An arginine, the first of three in a row at the start of a helix, marked this site on a thioredoxin family protein from Oceanispirochaeta. The binder was an antibody Fv, with VH and VL each numbered sequentially.

Target sequence: MIKLTELNDNESLKAMEHGDFSEEILNSAPYVIVIMTQSWCPDWIAQRSVLATMTGRDDLKVYYLEYDKKEYRSDFTYFKETNFSNSLIPYLRYYKNGKFEIDNNFGSRRRINNWLKA

Starting design: VH: QVQLQQSGPGLVKPSQTLSLTCGISGDSISGVEVYWNWLRQSPSRGLEWLGRTFVYLIQVNDYAVSMKSRITINPDTSRNQFSLQLNSVTPEDTAVYYCARRVLEPPEDDDDDGDVWGRGTLVTVSS VL: QSVLTQPPSASGTPGQRVTISCSGSSSYISKIDINWYQQVPGKPPKLLIYYDDERPSGVSDRFSGSKSGTSASLAISGLQSEDEADYYCEALPSGDFDIVFGGGTKLTVL

Here is the predicted structure of the unmutated complex.
Amino acid sequence: MIKLTELNDNESLKAMEHGDFSEEILNSAPYVIVIMTQSWCPDWIAQRSVLATMTGRDDLKVYYLEYDKKEYRSDFTYFKETNFSNSLIPYLRYYKNGKFEIDNNFGSRRRINNWLKA
Amino acid sequence: QVQLQQSGPGLVKPSQTLSLTCGISGDSISGVEVYWNWLRQSPSRGLEWLGRTFVYLIQVNDYAVSMKSRITINPDTSRNQFSLQLNSVTPEDTAVYYCARRVLEPPEDDDDDGDVWGRGTLVTVSS
Amino acid sequence: QSVLTQPPSASGTPGQRVTISCSGSSSYISKIDINWYQQVPGKPPKLLIYYDDERPSGVSDRFSGSKSGTSASLAISGLQSEDEADYYCEALPSGDFDIVFGGGTKLTVL
Repeated sequence: MIKLTELNDNESLKAMEHGDFSEEILNSAPYVIVIMTQSWCPDWIAQRSVLATMTGRDDLKVYYLEYDKKEYRSDFTYFKETNFSNSLIPYLRYYKNGKFEIDNNFGSRRRINNWLKA
Repeated sequence: QVQLQQSGPGLVKPSQTLSLTCGISGDSISGVEVYWNWLRQSPSRGLEWLGRTFVYLIQVNDYAVSMKSRITINPDTSRNQFSLQLNSVTPEDTAVYYCARRVLEPPEDDDDDGDVWGRGTLVTVSS
Repeated sequence: QSVLTQPPSASGTPGQRVTISCSGSSSYISKIDINWYQQVPGKPPKLLIYYDDERPSGVSDRFSGSKSGTSASLAISGLQSEDEADYYCEALPSGDFDIVFGGGTKLTVL
């Protein structure tokens, strides 16, 4: 299974301050996905299920943040919608070797596998 | 094999409530990656999505903006079914109504049926 | 809504390749996923293409989807008489957006 790592609050706060996730996060593996979402969202529940059914890889790290549960919810919502121009959830950003490549609002098995293959 | 069986009256008078039920066999209504939808089709408006319910850990309903004030979709986990209620109908609500199991990602093999639609129920709104 | 526009009809002869378009504003089309459905008379719609260009298991590789700019396209190669049906595109946004269908295209096989 592809395992999920929760972003800690310090990393979320740094992202808001600097406009994107830190090099510590984005260089933690050759392939990094960061998922910004809310805990109640059905598409997010489904997204967890997709990742749980996919074979894990040492070259991929997937981070998530359920920002509806955080004191900084309003600030993070503003950051996501203004800096990333996306008001939908879940919101997935895909990085290769620390560089942003693609984003979407649902990472199906086919989409993720195609991105990893490319 | 997943099958959907629709039931409900085919004739409803204006201002009354349209009420339909969709029974599910071969699957549980409480499923991840699956939405349970109501749609309709008429010659004048074509296919229209009305709303959906998601029932896994929590219940979340989404309704079309044009329908929000009049529509209710109710899952019933004990009977493995979900219903549509549309209040204050007019002749413009005359259509074939479909319930549908719709998946976020169709399966690559035969282990899951993917999308499944009911046969449709013609509902006529007339005096 | 009239967000997605399809030609009302299309035609071809057996063996030909036909395309059916589904048009919208560039800003809308670039943000959403497009599905395609086939509806044979008297039956409910059947999914042909999802996420712009992916085929479900059991759908012939004669059907393909693409999306660019202001439109999405369904292509049918090696046209057969049983391809005569109505075809609908669907915008399937994630989150709180409405699901919207195009007006449909009636394909006639001559």

That arginine, Arg109, joined Arg110 and Arg111 in a basic patch, which the starting design met with acidic side chains and tyrosines. Another target helix presented Pro42, Asp43, Ile45, Ala46, Ser49 and Val50 to VH, while loops supplied Trp40, Leu88, Asn105, Phe106 and Ser108. Each variant was compared with its parent, the best design up to that point. All structures and outcomes described here were computed for the interface, not measured.

## Variant 1: VL 33 and 51

VL Asp33Tyr/Tyr51Thr rendered the binder far less potent in the prediction. Asp33 had formed a salt bridge with target Arg111, and Tyr51 had packed against target Phe106, Ser108 and Arg111. The new Tyr33 lay against target Leu88 and hydrogen-bonded to Asn105, while the small Thr51 found no lasting partner. The pose shifted, and the new contacts apparently could not replace the hold on Arg111.

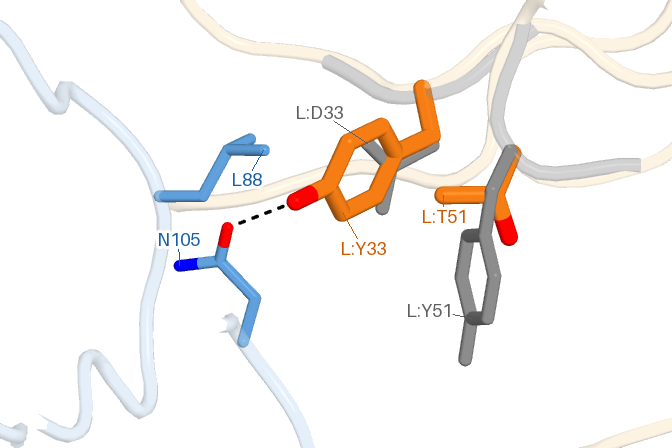
VL Asp33Tyr/Tyr51Thr near target Leu88 and Asn105, with the parent overlaid on the new pose: old side chains gray, new ones orange, target residues blue. The close-ups each come from a single predicted structure, whose polar contacts are dashed; the text goes by what most predictions agree on, which may be fewer bonds.

## Variant 2: VL 51 and 94

Against the target, VL Tyr51Ser/Ser94Trp was predicted to perform far worse than the parent. Serine removed the ring that had met target Phe106, Ser108 and Arg111, and tryptophan added bulk where Ser94 had only grazed target Asp43, Leu88 and Asn105. No reliable pose emerged, so lost packing and crowding remained only possible explanations.

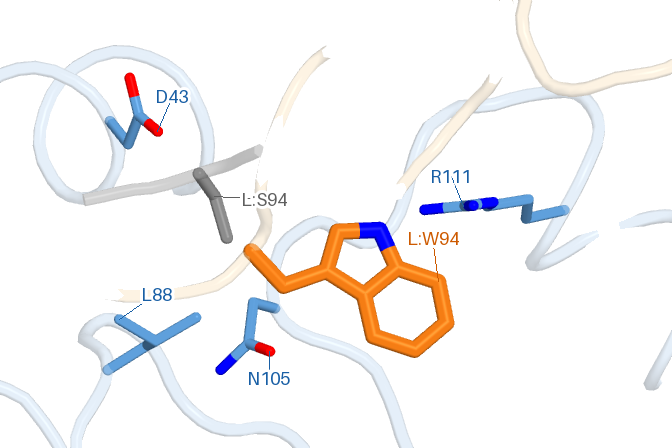
VL Ser94Trp, overlaid on the parent's pose, near target Asp43, Leu88, Asn105 and Arg111.

## Variant 3: VH 56 and VL 33

VH Tyr56Ile/VL Asp33Glu seemed to diminish predicted affinity sharply. Tyr56 had rested on target Ile45, whereas Ile56 met Ser49 in a shifted pose. VL Glu33 kept its negative charge but only brushed target Arg111, a reminder that salt bridges depend on geometry too. VH Val32 also lost target Ile45 and Ser49. Either mutation could have driven the rearrangement.

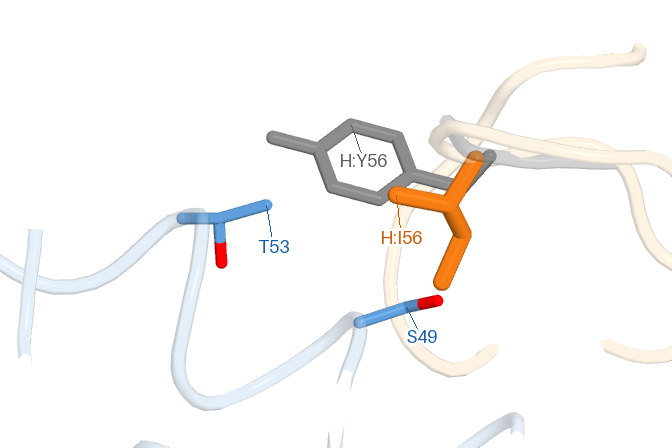
VH Tyr56Ile near target Ser49 and Thr53, with the parent overlaid on the new pose.

## Variant 4: VL 54 and 97

VL Glu54Pro/Phe97His made the modelled binder less potent. Pro54 still touched target Arg110 but could not reproduce the glutamate's salt bridge, and His97 gave up the phenylalanine's contact with target Leu88. Arg110 also lost polar bonds to VH Glu105, VH Glu108 and VL Tyr50. The unravelling of this network was a plausible cause of the decline.

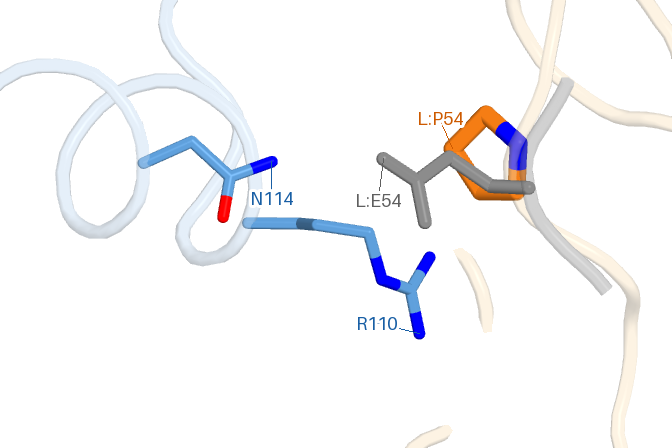
VL Glu54Pro near target Arg110 and Asn114.

## Variant 5: VH 31 and VL 97

VH Gly31Asn/VL Phe97Tyr performed better than the parent in the calculation. Neither new side chain touched the target consistently, and position 97 lost its contact with target Leu88. Elsewhere, VH Val60, Leu104 and Glu105 gained packing against target Trp40, Ala46 and Val50, respectively, while some contacts lapsed, including the salt bridge from VH Glu33 to target Arg109. The benefit may have been indirect, as the mutated residues' own contacts did not explain it. This variant became the parent.

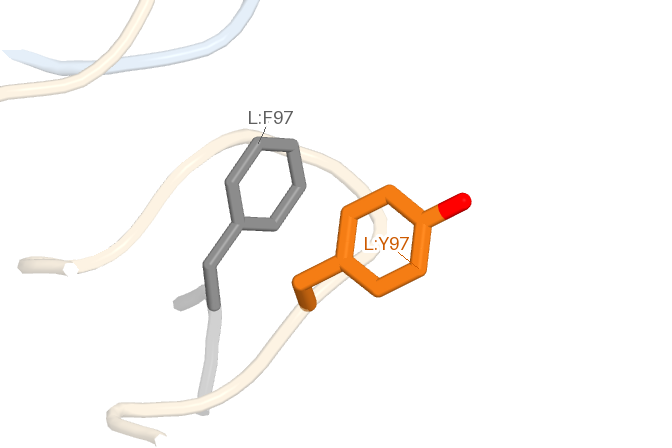
VL Phe97Tyr, with the previous design overlaid on the new pose and no target residue near enough to draw.

## Variant 6: VH 104 and VL 52

VH Leu104Tyr/VL Asp52Gly appeared to weaken predicted binding greatly. Leu104 had nestled against target Asp43, Ala46 and Phe106, while Asp52 had been at the fringe of target Arg111. The variant could not be placed with confidence. Tyrosine's hydroxyl may have suited that niche poorly, or glycine may have loosened its loop.

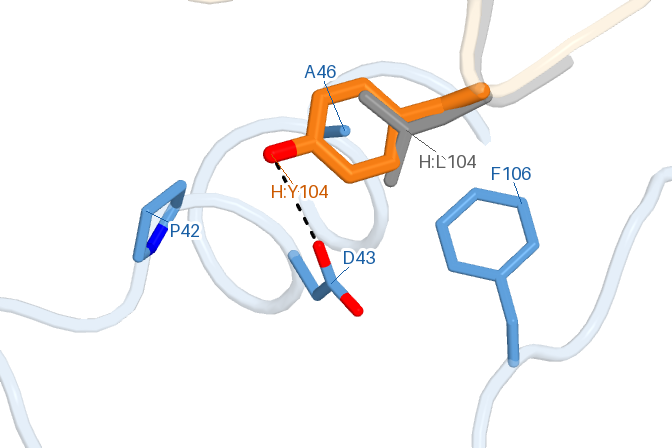
VH Leu104Tyr near target Pro42, Asp43, Ala46 and Phe106.

## Variant 7: VL 33 and 51

VL Asp33Asn/Tyr51Arg left the binder about as potent as the parent in the prediction. Neutral Asn33 lost the salt bridge to target Arg111 and just reached Leu88, while Arg51 replaced aromatic packing with a positive charge close to Arg111. These contacts did not explain the tie, and because the pose was different, it said little about tolerance in the original one. The parent was retained.

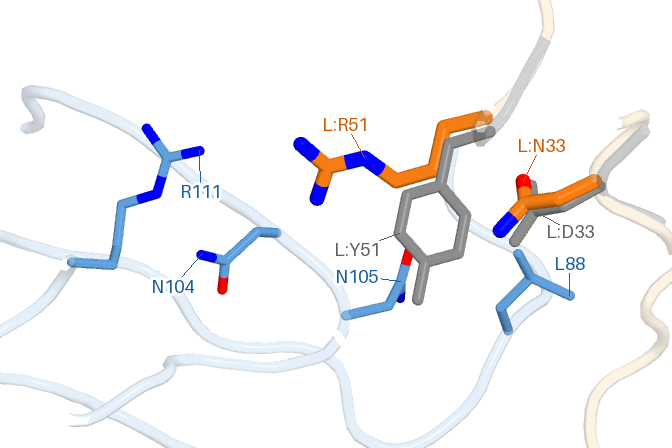
VL Asp33Asn/Tyr51Arg near target Leu88, Asn105 and Arg111, with the parent overlaid on the new pose.

## Variant 8: VH 56 and VL 51

VH Tyr56Phe/VL Tyr51Met fared far worse than the parent in the modelling. The first mutation removed a hydroxyl from a residue now only skimming target Ile45. The second put a flexible chain in place of the ring against target Phe106, Ser108 and Arg111. That looked the larger disturbance, but no trustworthy pose was available to support the inference.

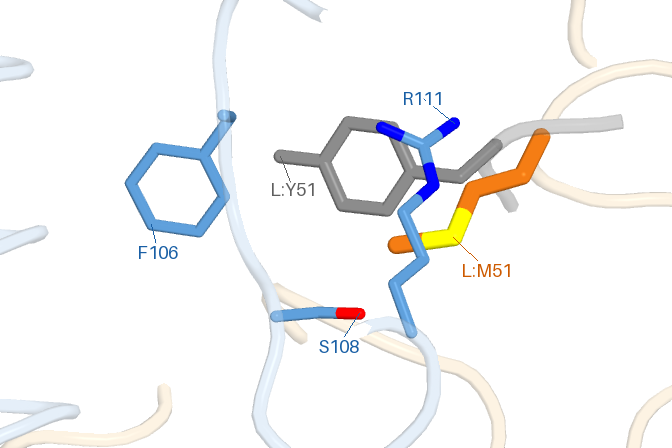
VL Tyr51Met near target Phe106, Ser108 and Arg111.

## Variant 9: VH 33 and 105

VH Glu33Leu/Glu105Asp seemed to enhance predicted affinity. Position 33 traded a hydrogen bond to target Ser49 for packing against Ala46, a natural partner for leucine. Asp105 kept the glutamate's contacts with target Val50, Ser108 and the Arg109 backbone, and added packing and a salt bridge with Arg109, which the parent's glutamate had lacked.

VH Val32 regained target Ser49, while VH Val60 lost Trp40. The shorter acid probably placed its charge better, although neither mutation was tested alone. Both were carried forward in the new parent.

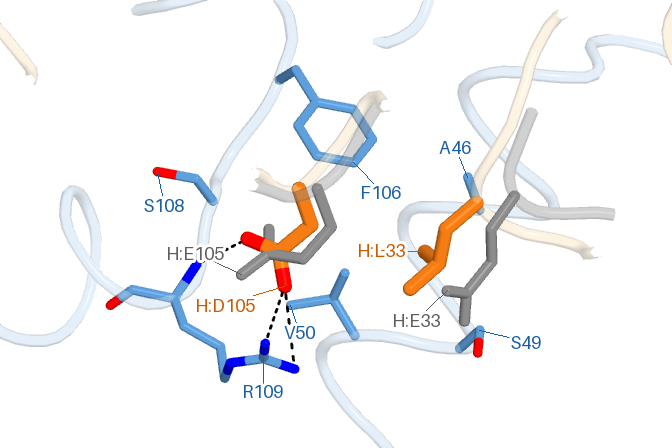
VH Glu33Leu/Glu105Asp near target Ala46, Ser49, Val50, Ser108 and Arg109.

## Variant 10: VH 106 and VL 52

VH Pro106Ile/VL Asp52Asn made the binder neither more nor less potent in the model. VH position 106 had no persistent target contact before or after, and VL Asn52 merely approached target Arg111, which the aspartate had not steadily engaged. Both positions seemed peripheral, and the parent was kept.

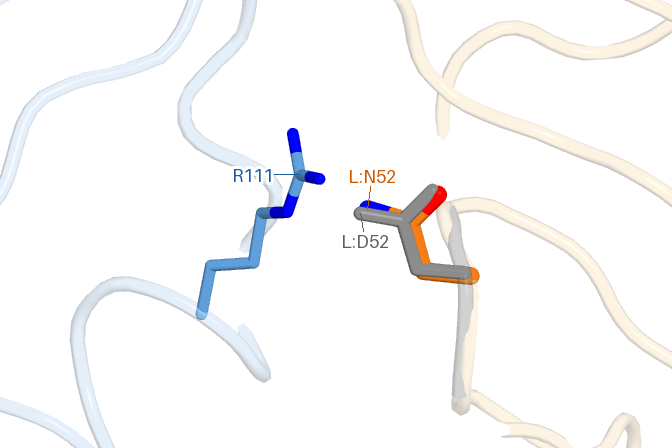
VL Asp52Asn near target Arg111.

## Variant 11: VH 102 and VL 28

VH Arg102Glu/VL Tyr28Asp was computed to perform on par with the parent. Neither position engaged the target in either form. Extra negative charge might have suited a basic site, but without a partner in reach it brought no evident benefit, and the mutations were dropped.

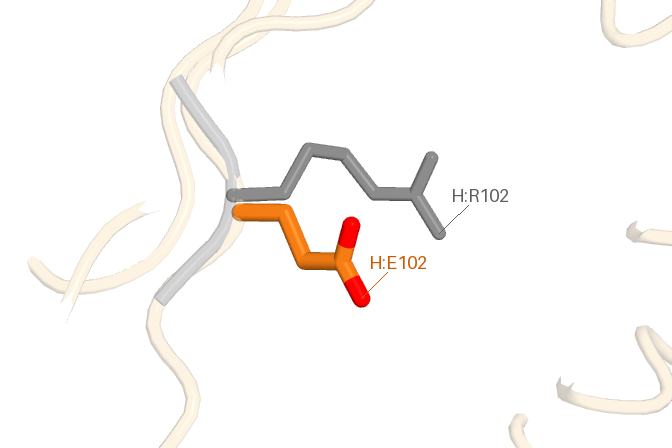
VH Arg102Glu, with no target residue near enough to draw.

## Variant 12: VH 60 and VL 51

VH Val60Ile/VL Tyr51Gly appeared to lower predicted affinity. Ile60 packed against target Pro42 just as valine had. Gly51, having no side chain, gave up the tyrosine's packing against target Ser108 and Arg111 and kept only a glancing contact with the arginine. The clearer structural loss therefore lay in VL.

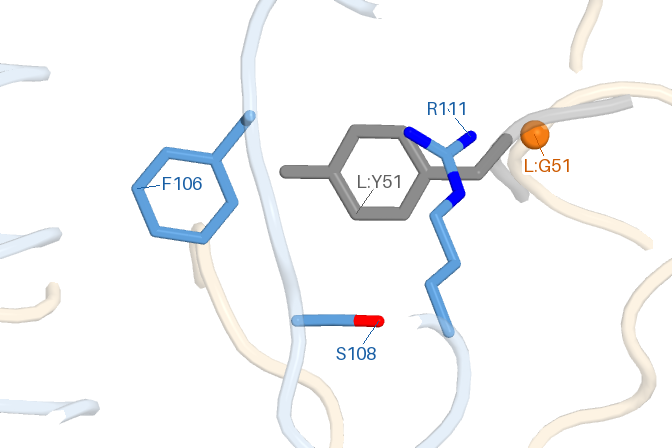
VL Tyr51Gly near target Phe106, Ser108 and Arg111.

## Variant 13: VH 104 and VL 33

VH Leu104Phe/VL Asp33Leu rendered the binder much less potent in the prediction. Phe104 preserved the leucine's contacts with target Asp43 and Phe106 and also reached Ala46. VL Leu33 lost the salt bridge to target Arg111 and gained nothing in return, and VH Val32 slipped from target Ser49. The missing charge may have contributed, but so may the ring, since the earlier variant with an aromatic at VH 104 had also done badly.

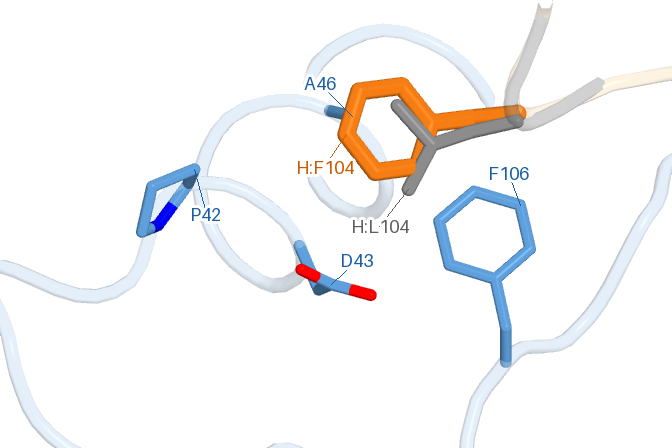
VH Leu104Phe near target Pro42, Asp43, Ala46 and Phe106.

## Variant 14: VH 54 and VL 51

VH Phe54Trp/VL Tyr51Ser seemed to leave predicted affinity intact. Trp54 covered target Pro42 and Ile45, as phenylalanine had, and Ser51 exchanged the tyrosine's packing for a backbone hydrogen bond with target Arg111. The salt bridge from VL Asp33 to Arg111 disappeared, as did contacts from VH Val32 to target Ser49 and VH Tyr35 to target Pro42. The larger indole or the new hydrogen bond may have compensated. Neither the VL 51 ring nor that salt bridge was thus indispensable in every setting, but the parent stayed.

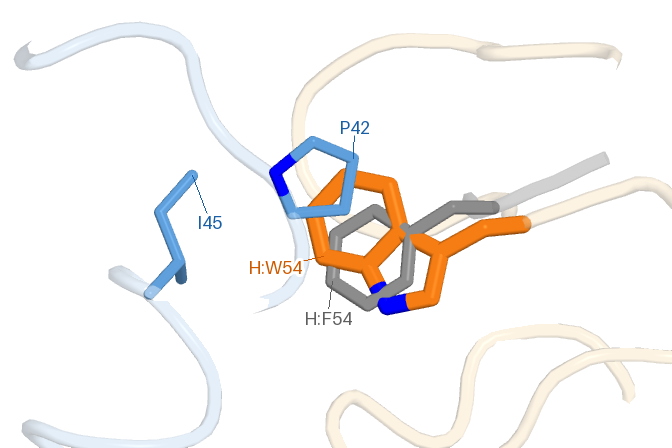
VH Phe54Trp near target Pro42 and Ile45.

## What the target favored

The best design was variant 9, carrying VH Gly31Asn/Glu33Leu/Glu105Asp and VL Phe97Tyr. It was predicted to bind far better than the starting design, with a confidently modelled interface.

Final design: VH: QVQLQQSGPGLVKPSQTLSLTCGISGDSISNVLVYWNWLRQSPSRGLEWLGRTFVYLIQVNDYAVSMKSRITINPDTSRNQFSLQLNSVTPEDTAVYYCARRVLDPPEDDDDDGDVWGRGTLVTVSS VL: QSVLTQPPSASGTPGQRVTISCSGSSSYISKIDINWYQQVPGKPPKLLIYYDDERPSGVSDRFSGSKSGTSASLAISGLQSEDEADYYCEALPSGDYDIVFGGGTKLTVL

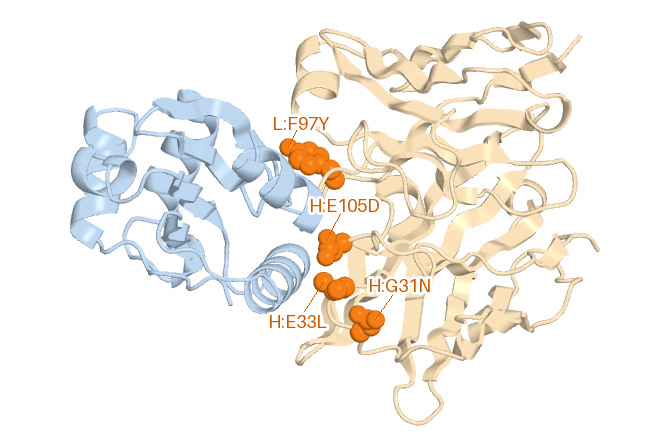
The whole final complex, with the target pale blue, the binder pale orange and side chains that differ from the start as orange spheres.

The predictions favored a largely nonpolar cover for the target helix bearing Pro42, Ile45 and Ala46: aliphatic side chains at VH 32, 33, 58 and 60, and aromatics at VH 35, 54 and 56, with Tyr35 hydrogen-bonding to target Asp43. Leucine was preferred at VH 104, against target Asp43 and Phe106.

At the arginines, they favored well-placed acids: VH Asp105 for target Arg109, and VL Asp33 and Glu54 for Arg111, with Glu54 also packing against Arg110. Tyrosine remained the safest choice at VL 51, against target Ser108 and Arg111.

The changes to avoid were aromatics at VH 104, larger side chains at VL 33, proline at VL 54 and, in most settings, loss of the VL 51 ring, while added charge without a partner offered no predicted gain. Because every variant carried paired mutations, these preferences remained inferences about individual positions.